Fitting a minibinder to DhaL

The starting design is a helical minibinder of 94 residues that rests its third helix against DhaL, the ADP-binding subunit of the PTS-dependent dihydroxyacetone kinase from Lactococcus lactis subsp. lactis. All structures and binding effects here are computed, not measured.

Target sequence: MLTIDTTIEWLGKFNEKIQENKAYLSELDGPIGDGDHGANMARGMSETMKALEVSNFGNVSEIFKKVAMTLMSKVGGASGPLYGSAFLAMSKTAIETLDTSELIYAGLEAIQKRGKAQVGEKTMVDIWSAFLNDLQTDSASKDNLEKVVKASAGLLATKGRASYLGERSIGHIDPGTQSSAYLFETLLEVVA

Starting binder sequence: SSTAAKKAAIIKAAREALKELSPEKALEIGANLLNPEKRSKANEYFEDYADFLLDLGDFEGADDSPELKKFAMDLLRSKMKEFVESGEYEKLRQ

Here is the predicted structure of the unmutated complex.
């Protein structure tokens, strides 16, 4: 289960993945978005880690709330509100439980409400939903996350900015699905 | 429970969220407000933040309340207009 220390470790590992892969994430975002997803996430996670370093937290819920507020206010594009809403919902759930599947369920529900997307529409919902199912069936793995990311290329974007491309969105990996894959991959590293 | 209590909670949530607003984001919103061709982009920011304030305030049924969303939108718009009109925008831009 997450503790204050393992939650900070998780977010640090996620930040490292984002920083190492920001050029790749922006490359994925070029064909179907604004080409800046990696830059936006790198800036947001850098600011998040700074905020976490100067703060003292009494519990995991307070960490998630700080993350939510920082991502909402400092990440550009649609990703800020989506990740911000997810972490805010996880903050509320963390008051009652630190069960990983319940936290991911809360984040998924918030993303669906804000983005108004369902599974199969080429958004973060696809991987949040798949990961939740993998947690619930005790089958969560980095390999399964990679499969979802790869499969996102075959989907038609019907929500968000990529939807303006119609069928031209097909053949391109969804950058939000990839960034969330890094989030879940690093979560597995601290809870395993 | 009451609408007044919910609005007070929205004001508190707005204060918390606006403290985290980066100078870069504030300049972007201010520039969009002053440019009629970019007003829709400013409205996108206000809508996103209004929805976030409703979630941050943790109100039962808040996401189904047009009144509370309008209040949050008006509050954010007023705060940014105040920021622009006070001269703080020009100081920050320089």
């Amino acid at each position: 289960m997450l503790t204050i220390d393992t939650t900070i470790e998780w977010l640090g590992k996620f930040n490292e993945k984002i920083q190492e892969n920001k050029a790749y994430l922006s490359e994925l975002d070029g064909p179907i978005g604004d080409g800046d997803h990696g830059a936006n996430m790198a800036r947001g996670m850098s600011e998040t880690m700074k905020a976490l370093e100067v703060s003292n937290f009494g519990n995991v819920s307070e960490i998630f709330k700080k993350v939510a507020m920082t991502l909402m206010s400092k990440v550009g594009g649609a990703s800020g509100p989506l990740y911000g809403s997810a972490f805010l919902a996880m903050s509320k759930t963390a008051i009652e439980t630190l069960d990983t599947s319940e936290l991911i369920y809360a984040g998924l529900e918030a993303i669906q409400k804000r983005g108004k997307a369902q599974v199969g529409e080429k958004t973060m919902v696809d991987i949040w939903s798949a990961f939740l199912n993998d947690l619930q069936t005790d089958s969560a793995s980095k390999d399964n996350l990679e499969k979802v990311v790869k499969a996102s290329a075959g989907l038609l974007a019907t929500k968000g900015r990529a939807s303006y491309l119609g069928e031209r969105s097909i053949g391109h990996i969804d950058p939000g699905t990839q960034s969330s894959a890094y989030l879940f991959e690093t979560l597995l590293e601290v809870v395993a | 429970s009451s609408t007044a209590a919910k609005k007070a909670a929205i004001i508190k949530a707005a204060r918390e969220a606006l403290k985290e607003l980066s100078p870069e984001k504030a300049l972007e919103i201010g520039a969009n407000l002053l440019n009629p061709e970019k007003r829709s982009k400013a409205n996108e920011y206000f809508e996103d933040y209004a929805d976030f304030l409703l979630d941050l305030g943790d109100f039962e049924g808040a996401d189904d309340s047009p009144e509370l969303k309008k209040f949050a939108m008006d509050l954010l718009r007023s705060k940014m207009k105040e920021f622009v009109e006070s001269g703080e925008y020009e100081k920050l831009r320089q």

The binder's Phe52 lies on a nonpolar patch formed by target Ala68, Met69, Met72, Gly84 and Leu88. Binder Tyr49 leans on target Met72 and Ser73 and hydrogen bonds to the Met72 backbone, while binder Asp48 and Leu56 touch target Pro81 and Leu88, respectively. Further along, binder Asp55 and Asp58 engage target Lys92, and binder Asp63 pairs with target Lys113. Each step mutates the best design so far, called the parent.

The first step puts tyrosine in place of Phe52 and tryptophan in place of Asp63. The variant is predicted to be a far weaker binder than the parent. The original residues supply nonpolar packing and a salt bridge, but the variant cannot be placed reliably, so its contacts are unknown. Neither mutation is kept.

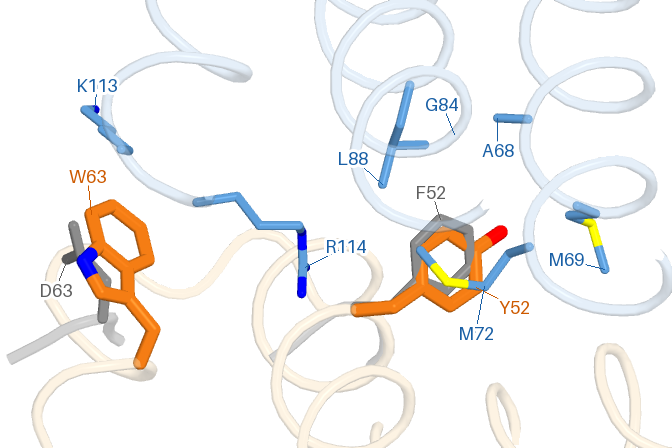
Tyrosine in place of Phe52 and tryptophan in place of Asp63 are shown with target Met72, Leu88 and Lys113, with old side chains gray, new ones orange and target residues blue. Dashes in these pictures mark polar contacts in a single prediction; the text goes by what most predictions agree on, which may be fewer bonds.

Now take tyrosine in place of Phe52 alone: it is predicted to bind worse. Again the pose is uncertain, though a hydroxyl plausibly suits the nonpolar patch poorly. The milder loss suggests that the tryptophan adds a penalty in the double mutant. Phe52 stays.

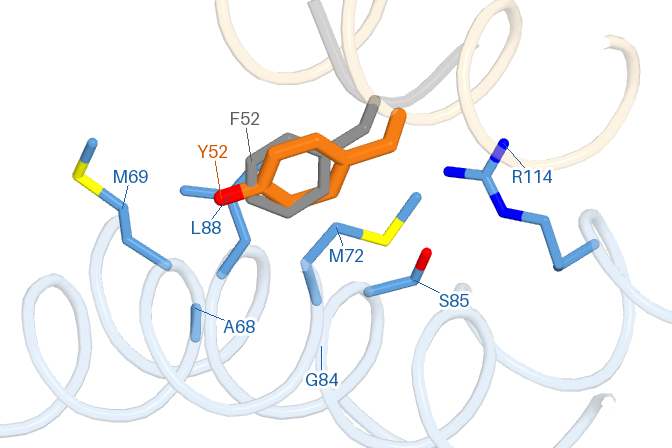
Tyrosine in place of Phe52 is shown with target Ala68, Met69, Met72 and Leu88.

The binder bearing phenylalanine in place of Leu75 is predicted to perform like the parent. Neither side chain on this fourth-helix site holds a lasting contact with DhaL. New contacts elsewhere, with target Met69, Ser73 and Lys74, bring no clear benefit, and the parent stands.

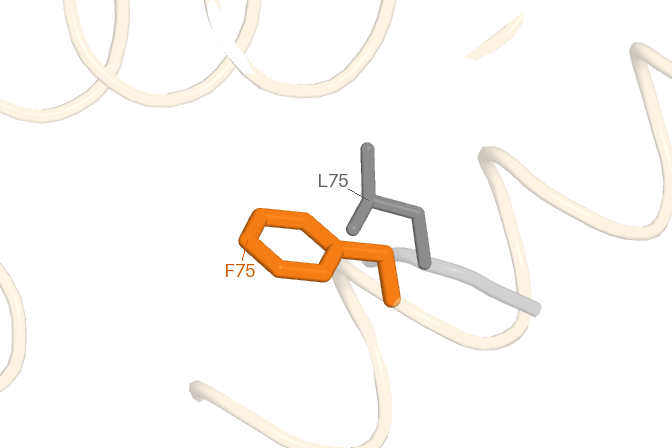
Phenylalanine in place of Leu75 is shown with no target residue near enough to draw.

With phenylalanine in place of Ala17, the binder is expected to bind more tightly than the parent. From the first helix, alanine only grazes target Met69 and Ser73, whereas the ring rests on both and on Met72. Flexible methionines fit well around aromatic rings, which probably explains the gain. This variant becomes the parent.

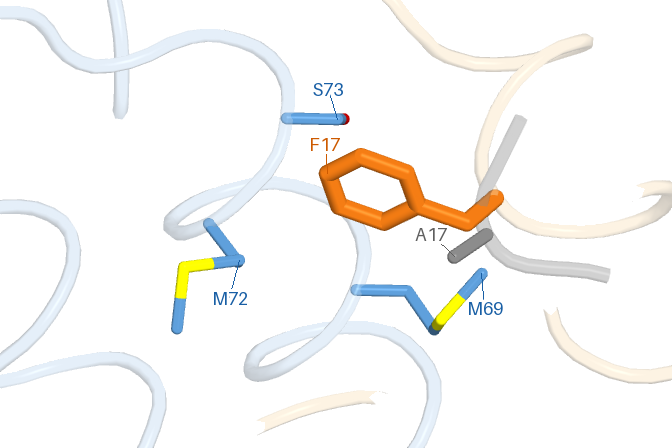
Phenylalanine in place of Ala17 is shown with target Met69, Met72 and Ser73.

The next variant is built with tyrosine in place of Phe17, and it is the weaker binder in the prediction. The ring keeps its partners and adds a hydrogen bond to the target's Met72 backbone. The contacts do not explain the loss, though stripping water from the hydroxyl may cost more than the bond returns. Phe17 stays.

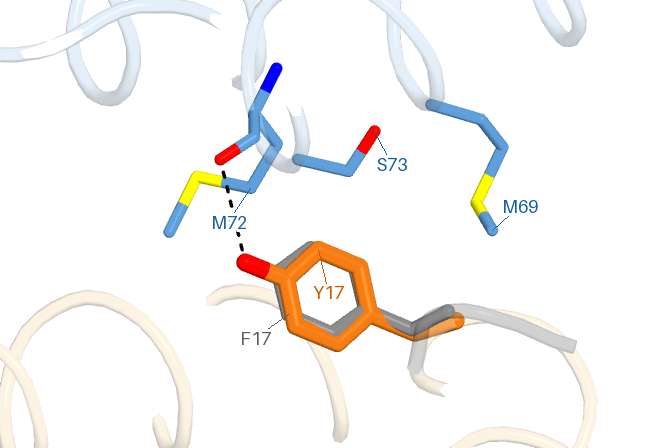
Tyrosine in place of Phe17 is shown with target Met69, Met72 and Ser73.

Consider leucine in place of Lys25: it is predicted to bind better. The lysine, on the second helix, brushes target Ser73 and the loop from Val75 to Gly77, while the leucine has no persistent contact. The binder shifts, bringing its Asp48, Tyr49 and Phe52 against target Arg114, Pro81 and Gly84, respectively, and lifting its Phe17 off both methionines. The benefit therefore seems indirect. Leu25 is carried forward.

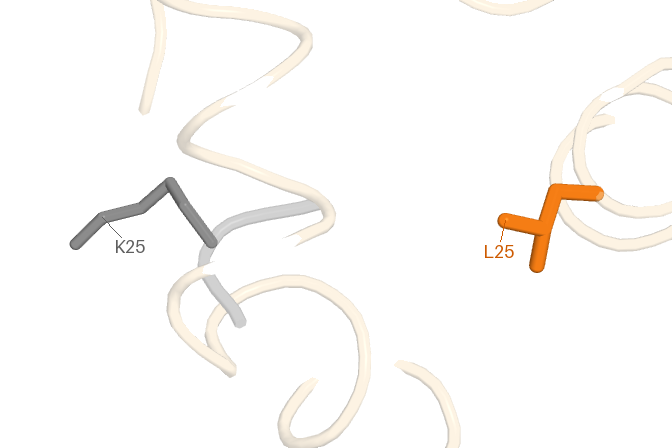
Leucine in place of Lys25 is shown with the old binder laid onto the new pose and no target residue near enough to draw.

The binder with glutamate in place of Asp63 matches the parent in predicted binding. In the current pose neither acid in this loop engages the target steadily, so extra length has little to offer. Asp63 stays.

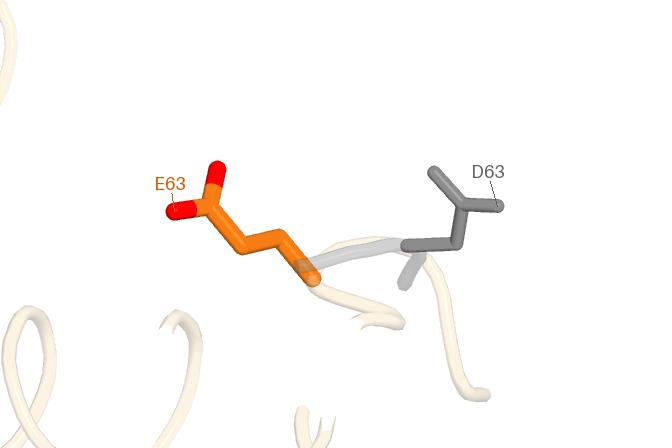
Glutamate in place of Asp63 is shown with no target residue within drawing range.

With aspartate in place of Glu88, modelled binding is about as tight as the parent's. The shorter side chain, on the fifth helix, loses a salt bridge to target Arg161. Meanwhile binder Lys41 replaces binder Lys91 as a like charge near that arginine. The bridge appears dispensable, and the parent is unchanged.

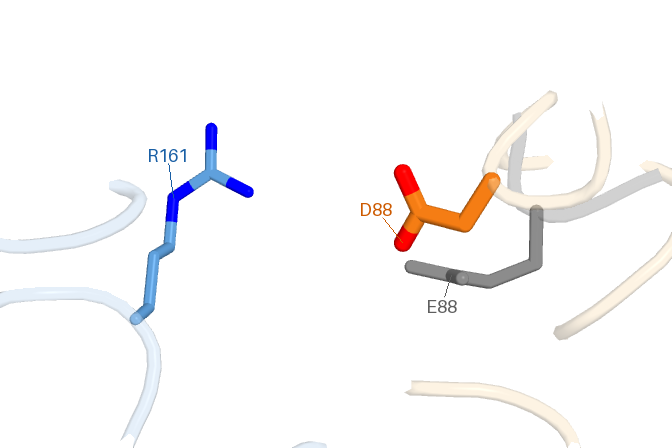
Aspartate in place of Glu88 is shown with target Arg161.

A variant built with leucine in place of Phe59 is predicted to be neither stronger nor weaker. The loop phenylalanine covers target Lys65, Leu88, Ser91, Lys92 and Ile95, while leucine reaches only the lysines. A new hydrogen bond from binder Glu82 to the target's Gly77 backbone may help compensate. Phe59 is retained.

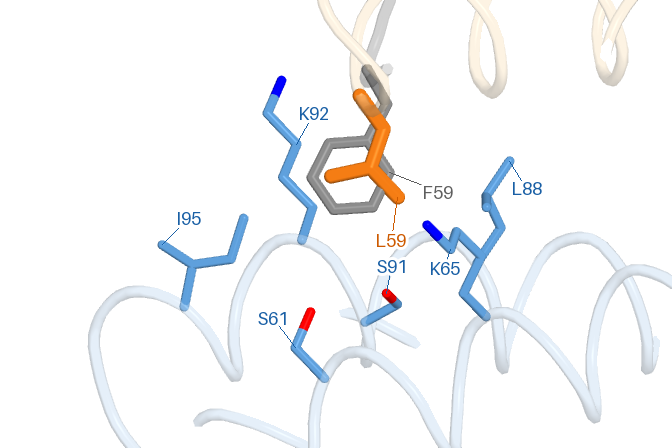
Leucine in place of Phe59 is shown with target Lys65, Leu88, Lys92 and Ile95.

Return to phenylalanine in place of Leu75, now on the current parent: it is predicted to bind worse. Here both leucine and phenylalanine touch target Met72 and Ser73. With the ring, however, binder Tyr49, Phe52 and Asp55 lose their respective contacts with target Pro81, Gly84 and Leu88, suggesting that in this setting its bulk unsettles the third helix. The mutation is set aside.

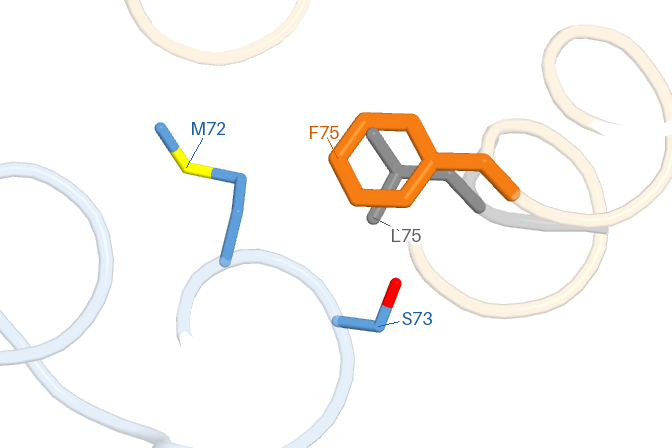
Phenylalanine in place of Leu75 is shown with target Met72 and Ser73.

The binder bearing methionine in place of Tyr49 and histidine in place of Phe59 is predicted to underperform the parent. Tyrosine spans target Met72 and Pro81, but methionine only skims Met72. Histidine gains a hydrogen bond to target Ser91 while leaving Leu88, and binder Asp55 loses its salt bridge to target Lys92. Either mutation could be responsible, and both are dropped.

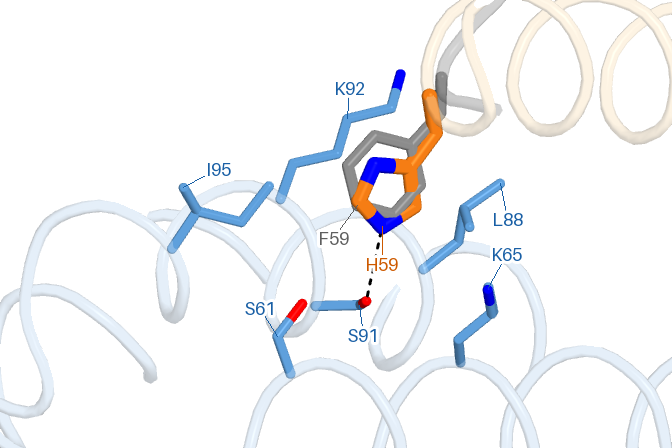
Histidine in place of Phe59 is shown with target Lys65, Ser91, Lys92 and Ile95.

With valine in place of Asp48, the binder is expected to hold about as tightly as the parent. Valine still touches target Pro81 and Arg114 but cannot form the salt bridge to the arginine. Binder Asp55 takes over that pairing and gives up target Lys92 and Leu88, apparently an even trade overall. The parent stands.

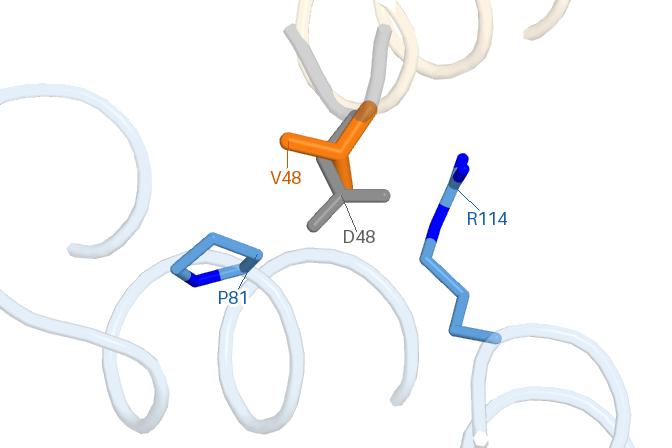
Valine in place of Asp48 is shown with target Pro81 and Arg114.

Another step puts valine in place of Tyr49 and tyrosine in place of Glu60, giving a far weaker predicted binder. Valine keeps target Met72 but misses Pro81. In the loop, the new tyrosine exchanges a salt bridge with target Lys65 for a hydrogen bond to Ser91. Binder Asp48 also loses its bridge to target Arg114, and binder Phe52 leaves target Met69. The two mutations' effects cannot be separated, and neither is kept.

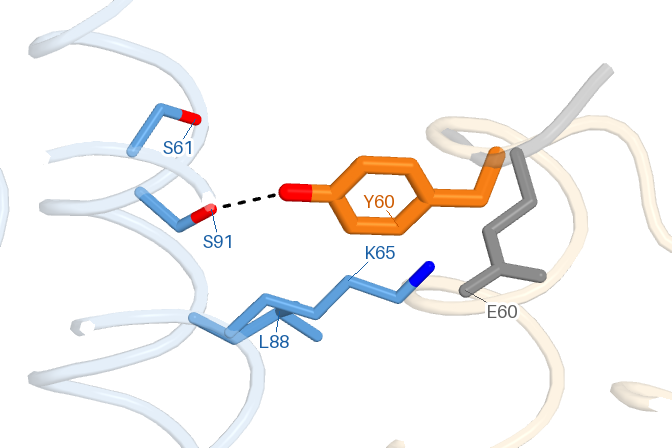
Tyrosine in place of Glu60 is shown with target Lys65, Leu88 and Ser91.

Now combine glutamate in place of Asp55 with phenylalanine in place of Leu75: this variant is predicted to bind better. On the third helix, glutamate preserves the contact with target Leu88 and the salt bridge to Lys92, and adds a backbone hydrogen bond with that lysine. The pose shifts, so binder Phe75 has no lasting target contact and binder Phe17 settles onto target Met69, Met72 and Ser73. Since Phe75 alone is unfavorable on this same parent, the glutamate appears to make the difference, although it is untested without Phe75. Both are carried forward.

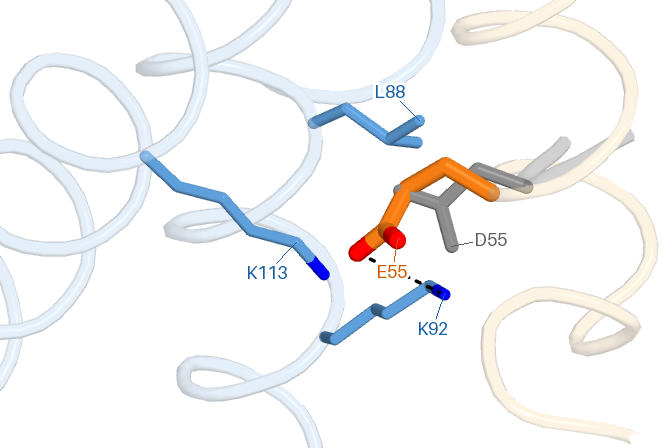
Glutamate in place of Asp55 is shown with target Leu88, Lys92 and Lys113.

The binder bearing alanine in place of Asp48 is predicted to outperform this new parent. Alanine gives up the salt bridge to target Arg114 but nestles against both that residue and Pro81, while binder Glu20 gains a bridge to target Lys74. A small, helix-favoring side chain may suit this spot. Valine brings no gain on the earlier parent, so removing the charge may not be enough in itself. Ala48 is kept.

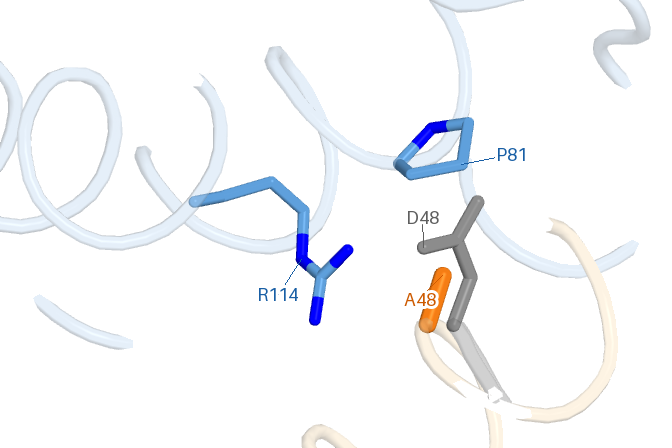
Alanine in place of Asp48 is shown with target Pro81 and Arg114.

This variant is the best design overall, carrying Phe17, Leu25, Ala48, Glu55 and Phe75. It is predicted to bind far better than the start, with a confidently modelled interface.

Final binder sequence: SSTAAKKAAIIKAAREFLKELSPELALEIGANLLNPEKRSKANEYFEAYADFLLELGDFEGADDSPELKKFAMDFLRSKMKEFVESGEYEKLRQ

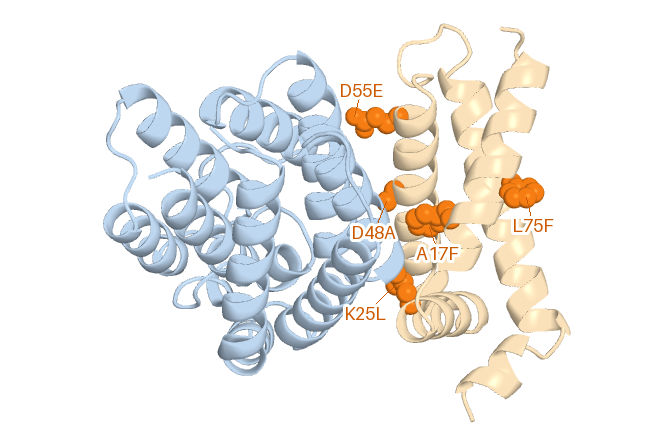
The final complex is shown with the target pale blue, the binder pale orange and side chains that differ from the start as orange spheres.

The predictions favor a binder that covers the target's Met69 and Met72 with phenylalanines at positions 17 and 52. Tyrosine is disfavored at both, even where it adds a hydrogen bond. Binder Tyr49 seems worth keeping, although its replacements are tested only alongside other mutations. Alanine is favored at binder position 48, against target Pro81 and Arg114, and leucine at position 25, which ends up against target Ser73 through Gly76.

Around this core, the favored design meets the target's positive charges with acids: binder Glu55, Asp58 and Glu60 face target Lys92, binder Asp51 faces target Arg114, and binder Glu20 faces target Lys74. Not every salt bridge is needed, as binder positions 48 and 88 show. The predictions also advise caution with bulk at binder position 63, and at position 75, where phenylalanine accompanies a gain only when paired with Glu55.